The target is the bacterial acetyltransferase EpsM: MIIEFEGKTPRIHPTAWIAPTAVIIGDVEIGPDSSVFYGCVLRADVNAIRIGARTNIQDNSVLHVDGNAPCILGDDVTVGHMALVHGTTVGNGTLVGMKSTLLSRSVIGEGALIAAGAVVLEDMEIPDRALAAGVPAKIRRELSEEQSAGFIPHAGRYVELSKRHNAALGE

The starting binder is a nanobody, numbered sequentially along its chain: QLQLVESGGGLVQAGGSLRLSCTASGSYYDMGWFRQGPGKEREFVAVIFVSSGFTYYVDSVKGRFTISRDNAKNTLYLQMNSLKSEDTAVYYCAAATSPDSLQRYWGKGTRVTVSS

The two are predicted to dock like this:
Amino acid sequence: MIIEFEGKTPRIHPTAWIAPTAVIIGDVEIGPDSSVFYGCVLRADVNAIRIGARTNIQDNSVLHVDGNAPCILGDDVTVGHMALVHGTTVGNGTLVGMKSTLLSRSVIGEGALIAAGAVVLEDMEIPDRALAAGVPAKIRRELSEEQSAGFIPHAGRYVELSKRHNAALGE
Amino acid sequence: QLQLVESGGGLVQAGGSLRLSCTASGSYYDMGWFRQGPGKEREFVAVIFVSSGFTYYVDSVKGRFTISRDNAKNTLYLQMNSLKSEDTAVYYCAAATSPDSLQRYWGKGTRVTVSS
């Protein structure tokens, strides 16, 4: 469901896929080959949501914003099931683990891994290729170049899968 | 244990073409190419998914590189056209054996040098 809010209508690239049960509201831009899976809510009512190319937002995740913090996801980002990404900037090729929470004004680097269930606090900065885990999240170690590089084709998996979901729904 | 063997690297002039090969010893879910240029981190280049044939490329090579596979030979190819000096790198074949795995099997790499 695509909803205009206060004169702002979501702008979704033609090659992106939005599940029938997803709700997308307001000042949202979604780049090519990106996907928003079932039950997601993307609500850009008090600031912008910007999603790059080939980024996937998995089932029942929520993207929201703060008045001073837009939600910005780069290219090839994976947001696992039931994650909350709230006013956060996420670098290219990062994997945001399922059930994690990223709070306002946090900044996540490129090729990073936010472990499942982690809580990244407001204003926290996670470097490139960092593994962050826990409640509250702490930087645990640096990922190898191979581990981080592999997140790109992992996001590509969801580009492929979203095309198959679109076909199964009888476009 | 999946084993990957790359071949086909070499020296080529800018604007030229080169074809890389990677032979796999067993089954995989996806297989692709990564590269590491001088002083740079390893980066994704292209991947192909076995069951669907879907391909995916980094923007910098789109339209110039073509990934393909020969199922009978269990071999992956990278056709590189319109090569540029920035394509100079060691090219690695890598494969995942399941859709949920974050682990990849890696070849030893093959060097590509693009001269001006």

All structures and changes in binding described here come from computation, and none has been measured in the lab.

We begin with S to T at position 52 of the binder, where serine lies against the target's E160 and hydrogen-bonds to it. Predicted affinity is essentially unchanged, so the starting nanobody remains our reference, the design to beat. Threonine makes the same contacts, and its extra methyl group apparently adds little.

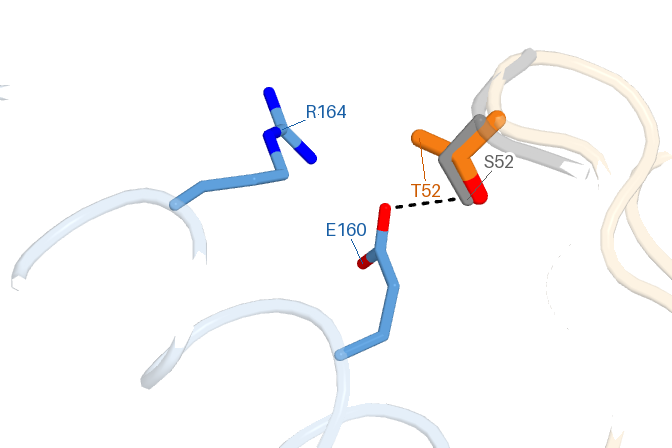
S to T at position 52 near target E160 and R164, with the old side chain gray, the new one orange and target residues blue. Each close-up shows one of several predicted models, with close polar atoms joined by dashes; a bond that most other predictions lack is treated as absent in the text.

Next come three substitutions together: S to Y at position 52, F to N at 54 and R to L at 104. On the target, the serine touches E160, the phenylalanine V159 and E160, and the arginine P153. This design is a poorer predicted binder. It cannot be placed reliably on the target, so its contacts offer no explanation.

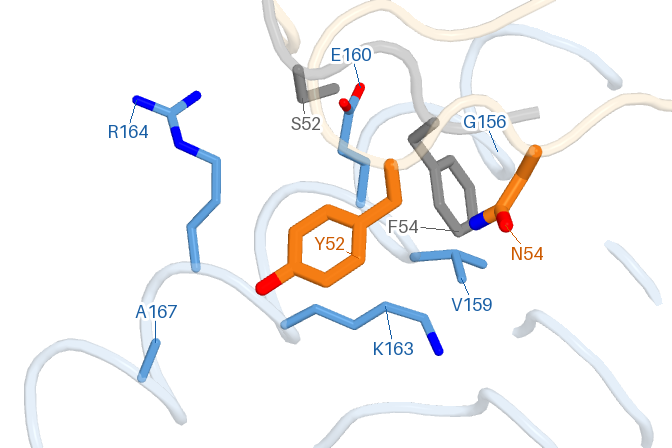
F to N at position 54 and S to Y at 52, near target V159, E160 and R164.

Now consider Y to E at position 56. The tyrosine hydrogen-bonds to target R54 and D76 and rests against R54, I152 and G156. The substitution is expected to reduce affinity. Glutamate forms a salt bridge with target R54, and polar contacts appear elsewhere, but it gives up the ring's wider packing and puts a negative charge near D76. Those costs probably outweigh the gains.

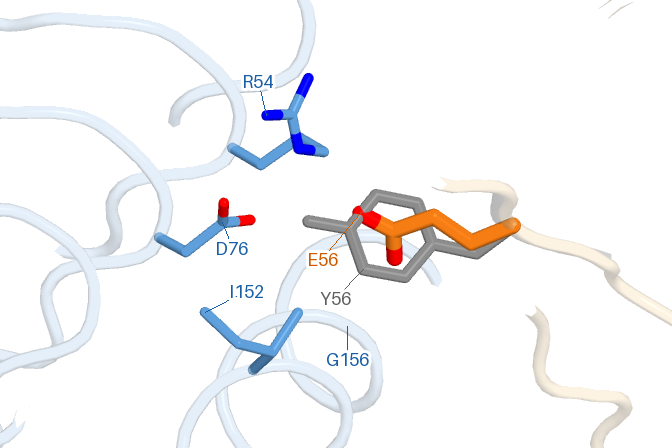
Y to E at position 56, with target R54, D76, I152 and G156.

What about P to I at position 99, where proline leans on target R157? The calculation favors it, and it becomes the reference. Isoleucine reaches target Y158 and L161 as well, and the binder's backbone at 98 and 99 now hydrogen-bonds to R157. Binder D30 adds a salt bridge to that arginine, although binder L102 loosens its contacts. Removing proline plausibly frees the backbone while supplying a longer hydrophobic side chain.

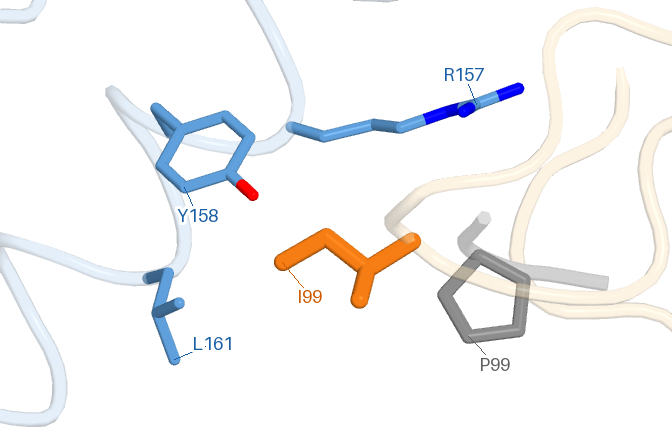
P to I at position 99, with target R157, Y158 and L161.

From there we take L to N at position 102, whose leucine now only grazes target L95, F151 and H154. This is predicted to destabilize the complex greatly. Asparagine gains a hydrogen bond to target H154, but the binder loses the S98 backbone bond to R157 and the I99 contact with Y158. The leucine may help shape this loop despite touching the target so lightly.

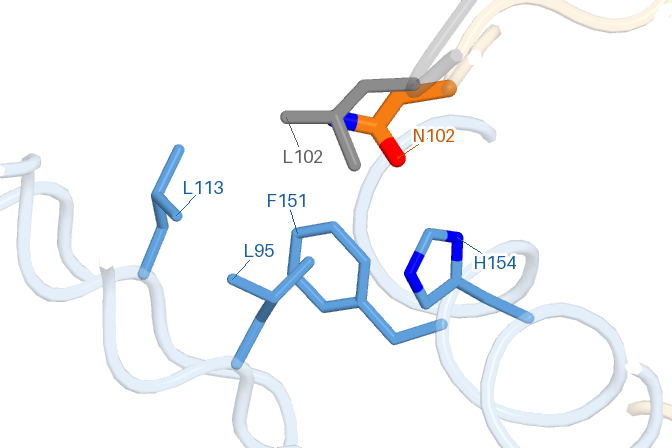
L to N at position 102, with target L95, L113, F151 and H154.

The next design combines F to Y at position 49, S to Y at 51 and F to W at 54. Binder F49 lies against target G156, R157 and E160, the serine has no lasting partner, and F54 covers target V159 and E160. The combination is expected to enhance affinity, and all three are carried forward. Y49 adds hydrogen bonds to the target backbone at P153 and R157, W54 extends to G156 and K163, and Y51 only brushes E160 and R164. The hydroxyl at 49 and larger ring at 54 look useful, but neither is tested alone.

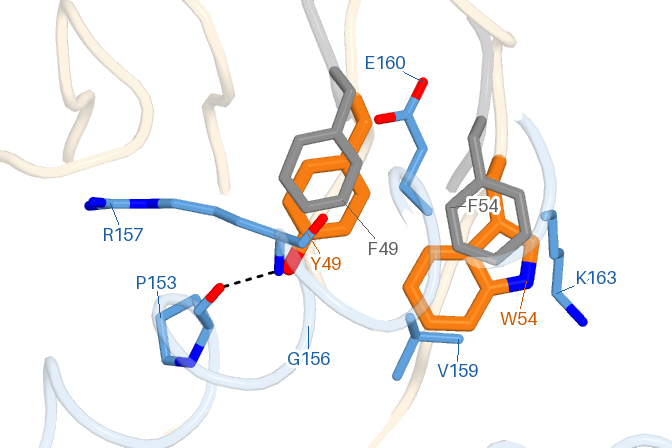
F to Y at position 49 and F to W at 54, with target P153, G156, R157, V159, E160 and K163.

Now take Y to K at position 49, Y to D at 56 and S to G at 98. In the reference, Y49 sits on the target helix around G156, Y56 holds target R54, and the S98 backbone bonds to target R157. The design underperforms badly in silico. No reliable binding geometry emerges, so blaming the loss of two aromatic rings is only a guess.

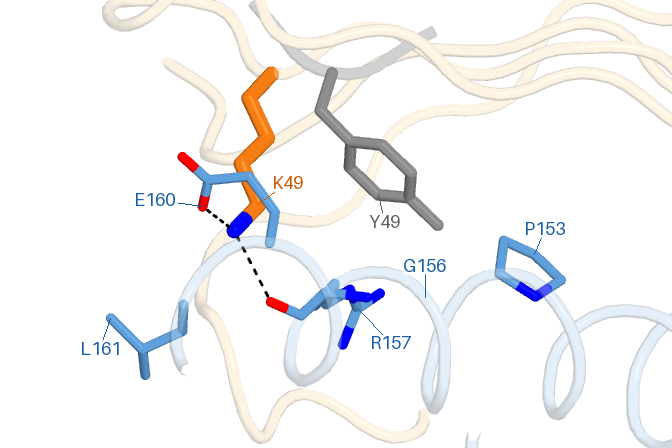
Y to K at position 49, near target P153, G156, R157 and E160.

Another set brings Y to W at position 29, Y to G at 56 and L to F at 102. Binder Y29 touches target R157 and hydrogen-bonds to E160 and R164, Y56 engages target R54, and L102 skims target L95, F151 and H154. The calculation strongly disfavors this set. Tryptophan keeps the R157 contact without the hydrogen bonds, glycine has no steady partner, and phenylalanine settles against L95. Losing both tyrosines' polar contacts may contribute, though the effects cannot be separated.

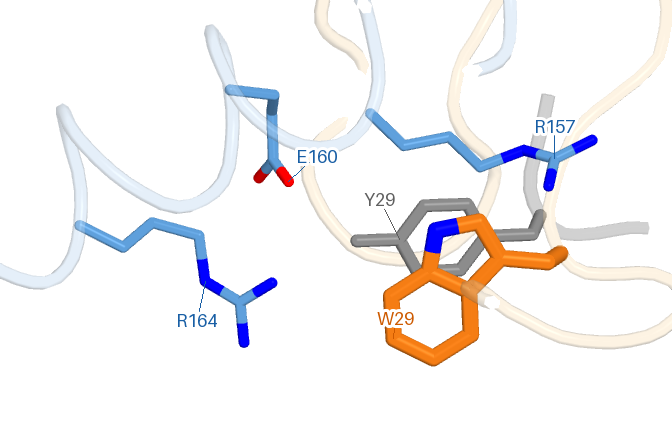
Y to W at position 29, with target R157, E160 and R164.

We turn to Y to H at position 51, where tyrosine makes only glancing contact with target E160 and R164. This is a better predicted binder and our new reference. Histidine both lies against R164 and hydrogen-bonds to it, while binder Y49 gives up its bond to the R157 backbone. The smaller ring probably fits more closely and, when neutral, offers arginine a nitrogen acceptor.

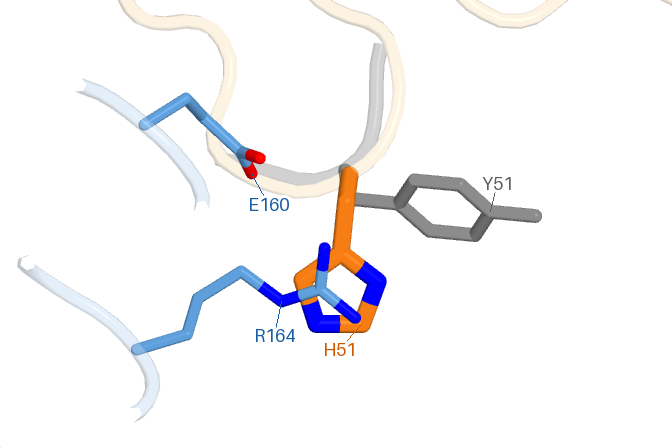
Y to H at position 51, with target E160 and R164.

Next is A to E at position 96, an alanine just within reach of target R157. The substitution is expected to reduce affinity sharply. Yet glutamate forms a salt bridge with R157, so the contacts do not explain the result. Perhaps the site is too tight, or stripping water from the charge costs more than the bridge returns.

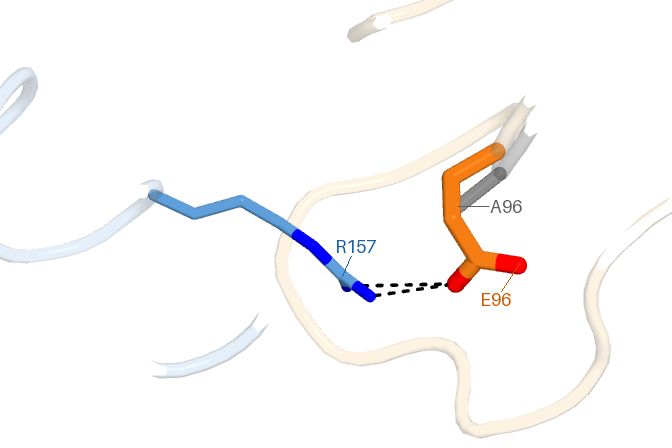
A to E at position 96, with target R157.

Then comes S to R at position 98, where serine bonds to target R157 through its backbone. The calculation shows no real preference, and the reference stands. Arginine keeps that bond, which needs no side-chain atom. Nearby, binder L102 gains contact with target H154 as I99 loses Y158, possibly an even trade.

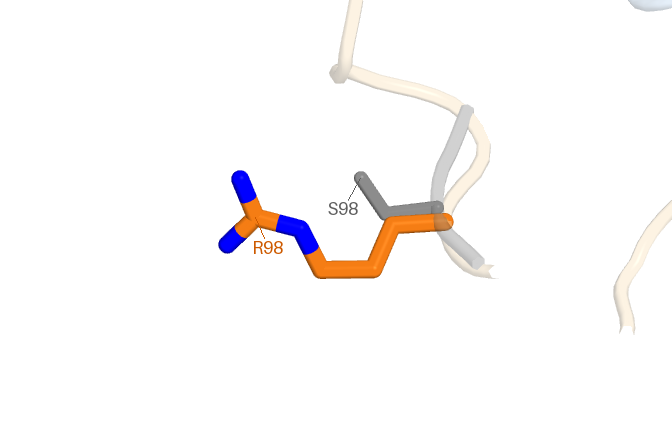
S to R at position 98, with no target residue near enough to draw.

Consider H to I at position 51, W to F at 54 and R to L at 104. On the target, the histidine bonds to R164 and the tryptophan covers G156, V159 and E160, while the arginine touches P153 and bonds to the G150 backbone. This is a far poorer predicted binder. Both hydrogen bonds vanish, and phenylalanine reaches only V159. All three positions lose contact, so the damage may well be shared.

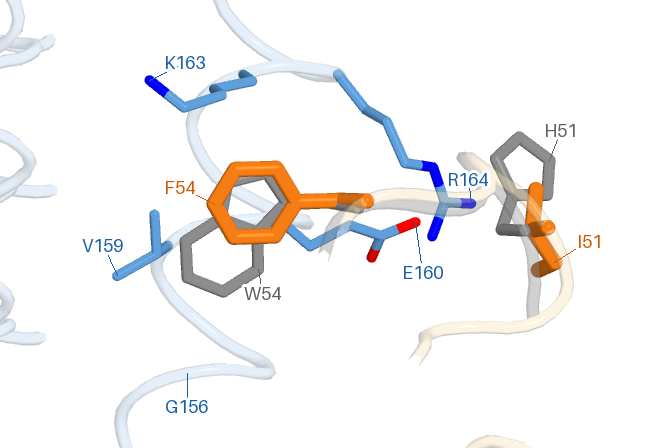
W to F at position 54 and H to I at 51, near target G156, V159, E160 and R164.

We revisit the serine whose backbone bonds to target R157, with S to E at position 98. This design is disfavored by the calculation. The backbone bond survives, leaving no clear cause among the contacts. Since arginine is tolerated here, negative charge seems a likelier problem than size.

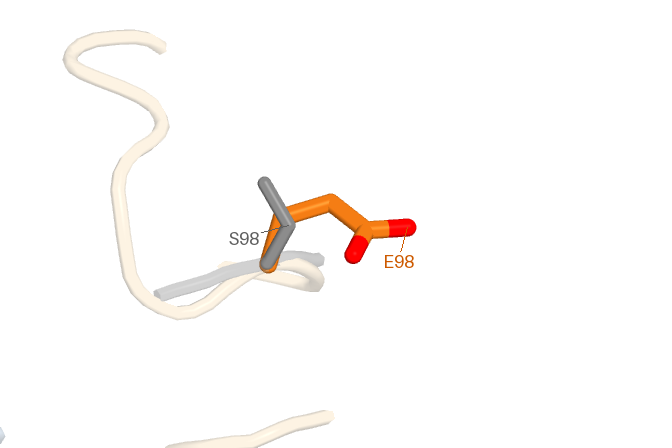
S to E at position 98, with no target residue close enough to show.

Now for Y to L at position 49, where tyrosine lies across target G156, R157 and E160 and bonds to the P153 backbone. This is predicted to destabilize the complex severely. Leucine loses that bond and the R157 contact, and binder F34 shifts from target A149, G150 and P153 to E146. A flat ring over the target's glycine may therefore help seat the whole nanobody.

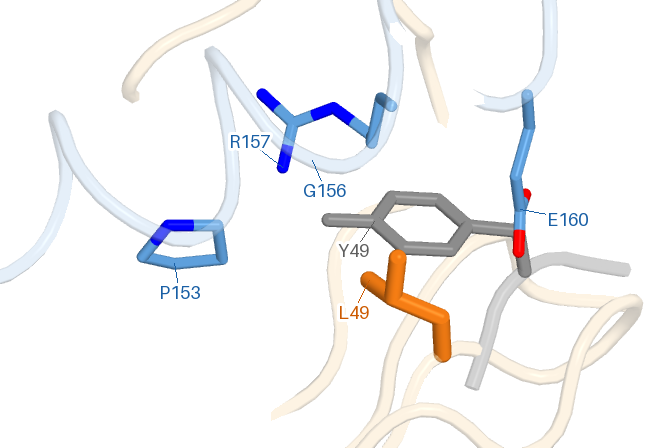
Y to L at position 49, with target P153, G156, R157 and E160.

The following design has Y to R at position 49, S to T at 52 and S to G at 98. It replaces the same tyrosine, along with the serines that bond to target E160 and R157. It underperforms in silico. The binder sits differently: arginine moves to target G150, threonine meets R157, glycine has no stable contact, and H51 lets go of target R164. Threonine alone was neutral earlier, which casts suspicion on the other two.

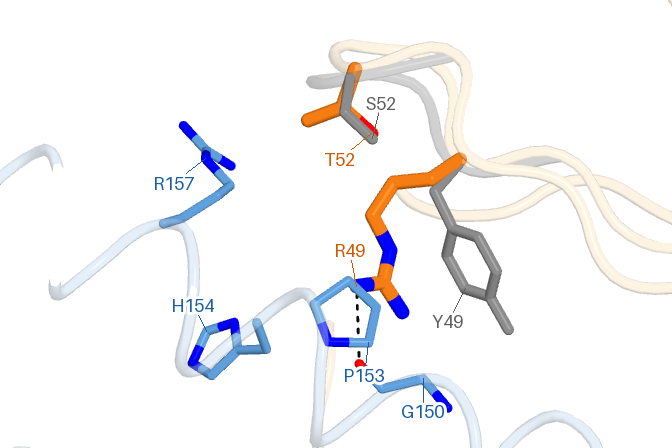
Y to R at position 49 and S to T at 52, with the old binder overlaid on the new pose near target G150, P153, H154 and R157.

Take V to S at position 50, Q to N at 103 and R to Y at 104. Only the arginine has steady target contacts, with G150 and P153, and it sits near the like charge of R157. This design outperforms the reference in silico and replaces it. Y104 rests on G150 and P153 and hydrogen-bonds to R157, N103 bonds to target Q147, and the binder's S101 backbone bonds to target H154. S50 has no lasting partner. Relieving charge repulsion is a plausible reason, but the credit belongs to the set.

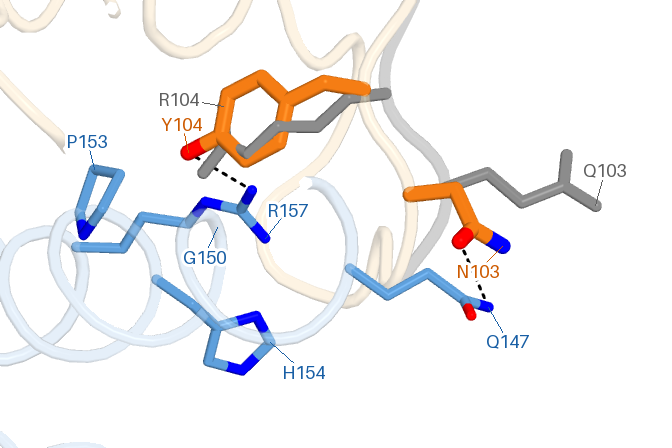
R to Y at position 104 and Q to N at 103, with target Q147, G150, P153, H154 and R157.

Now combine W to V at position 54, Y to E at 56 and I to V at 99. On the target, the tryptophan covers G156, V159 and E160, the tyrosine holds R54, and the isoleucine spans R157, Y158 and L161. The combination is expected to reduce affinity greatly. V54 falls out of contact, E56 sits near the like-charged target D76, and V99 no longer reaches L161. New hydrogen bonds elsewhere apparently cannot compensate.

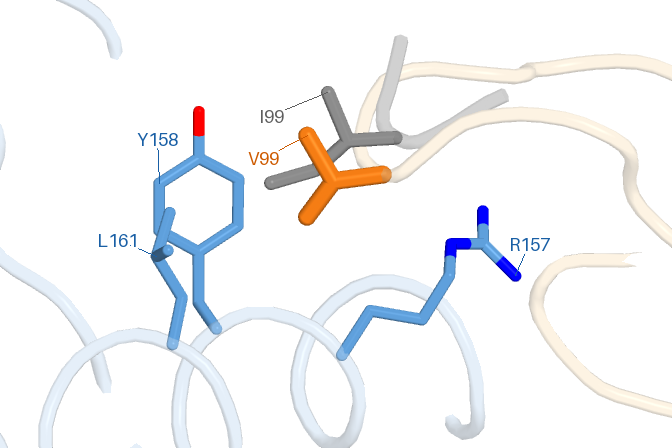
I to V at position 99, with target R157, Y158 and L161.

The best design overall is a far better predicted binder than the start. It carries Y49, S50, H51, W54, I99, N103 and Y104: QLQLVESGGGLVQAGGSLRLSCTASGSYYDMGWFRQGPGKEREFVAVIYSHSGWTYYVDSVKGRFTISRDNAKNTLYLQMNSLKSEDTAVYYCAAATSIDSLNYYWGKGTRVTVSS

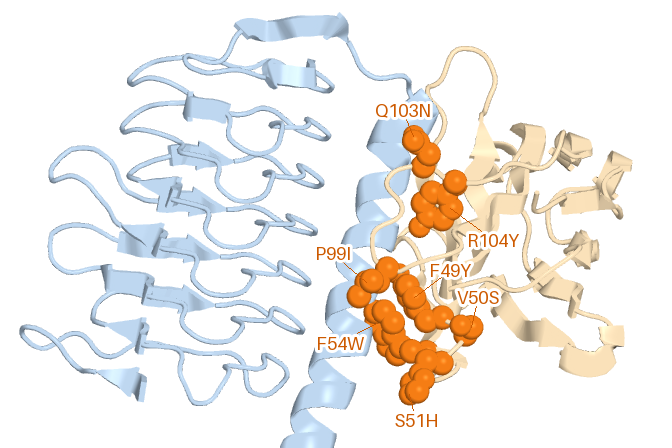
The final complex, with the target pale blue, the binder pale orange and side chains that differ from the start as orange spheres.

So what does EpsM want from a binder? The predictions favor broad coverage of its helical surface from E145 to R164, especially by rings that can also hydrogen-bond. On the binder, that means tyrosine at 49 over target G156, histidine at 51 beside R164, and tyrosine at 56 against the target's loop residue R54. Isoleucine at 99 supplies hydrophobic reach to target Y158 and L161, while binder Y29, D30 and the loop backbone surround R157. Binder W54, N103 and Y104 are favored too, though only as parts of combinations.

The predictions tolerate threonine at 52 and arginine at 98. They disfavor removing the rings at 49 or 56, putting asparagine at 102, and placing glutamate at 56, 96 or 98. A new salt bridge or hydrogen bond is no guarantee of better predicted binding, especially when it costs existing packing.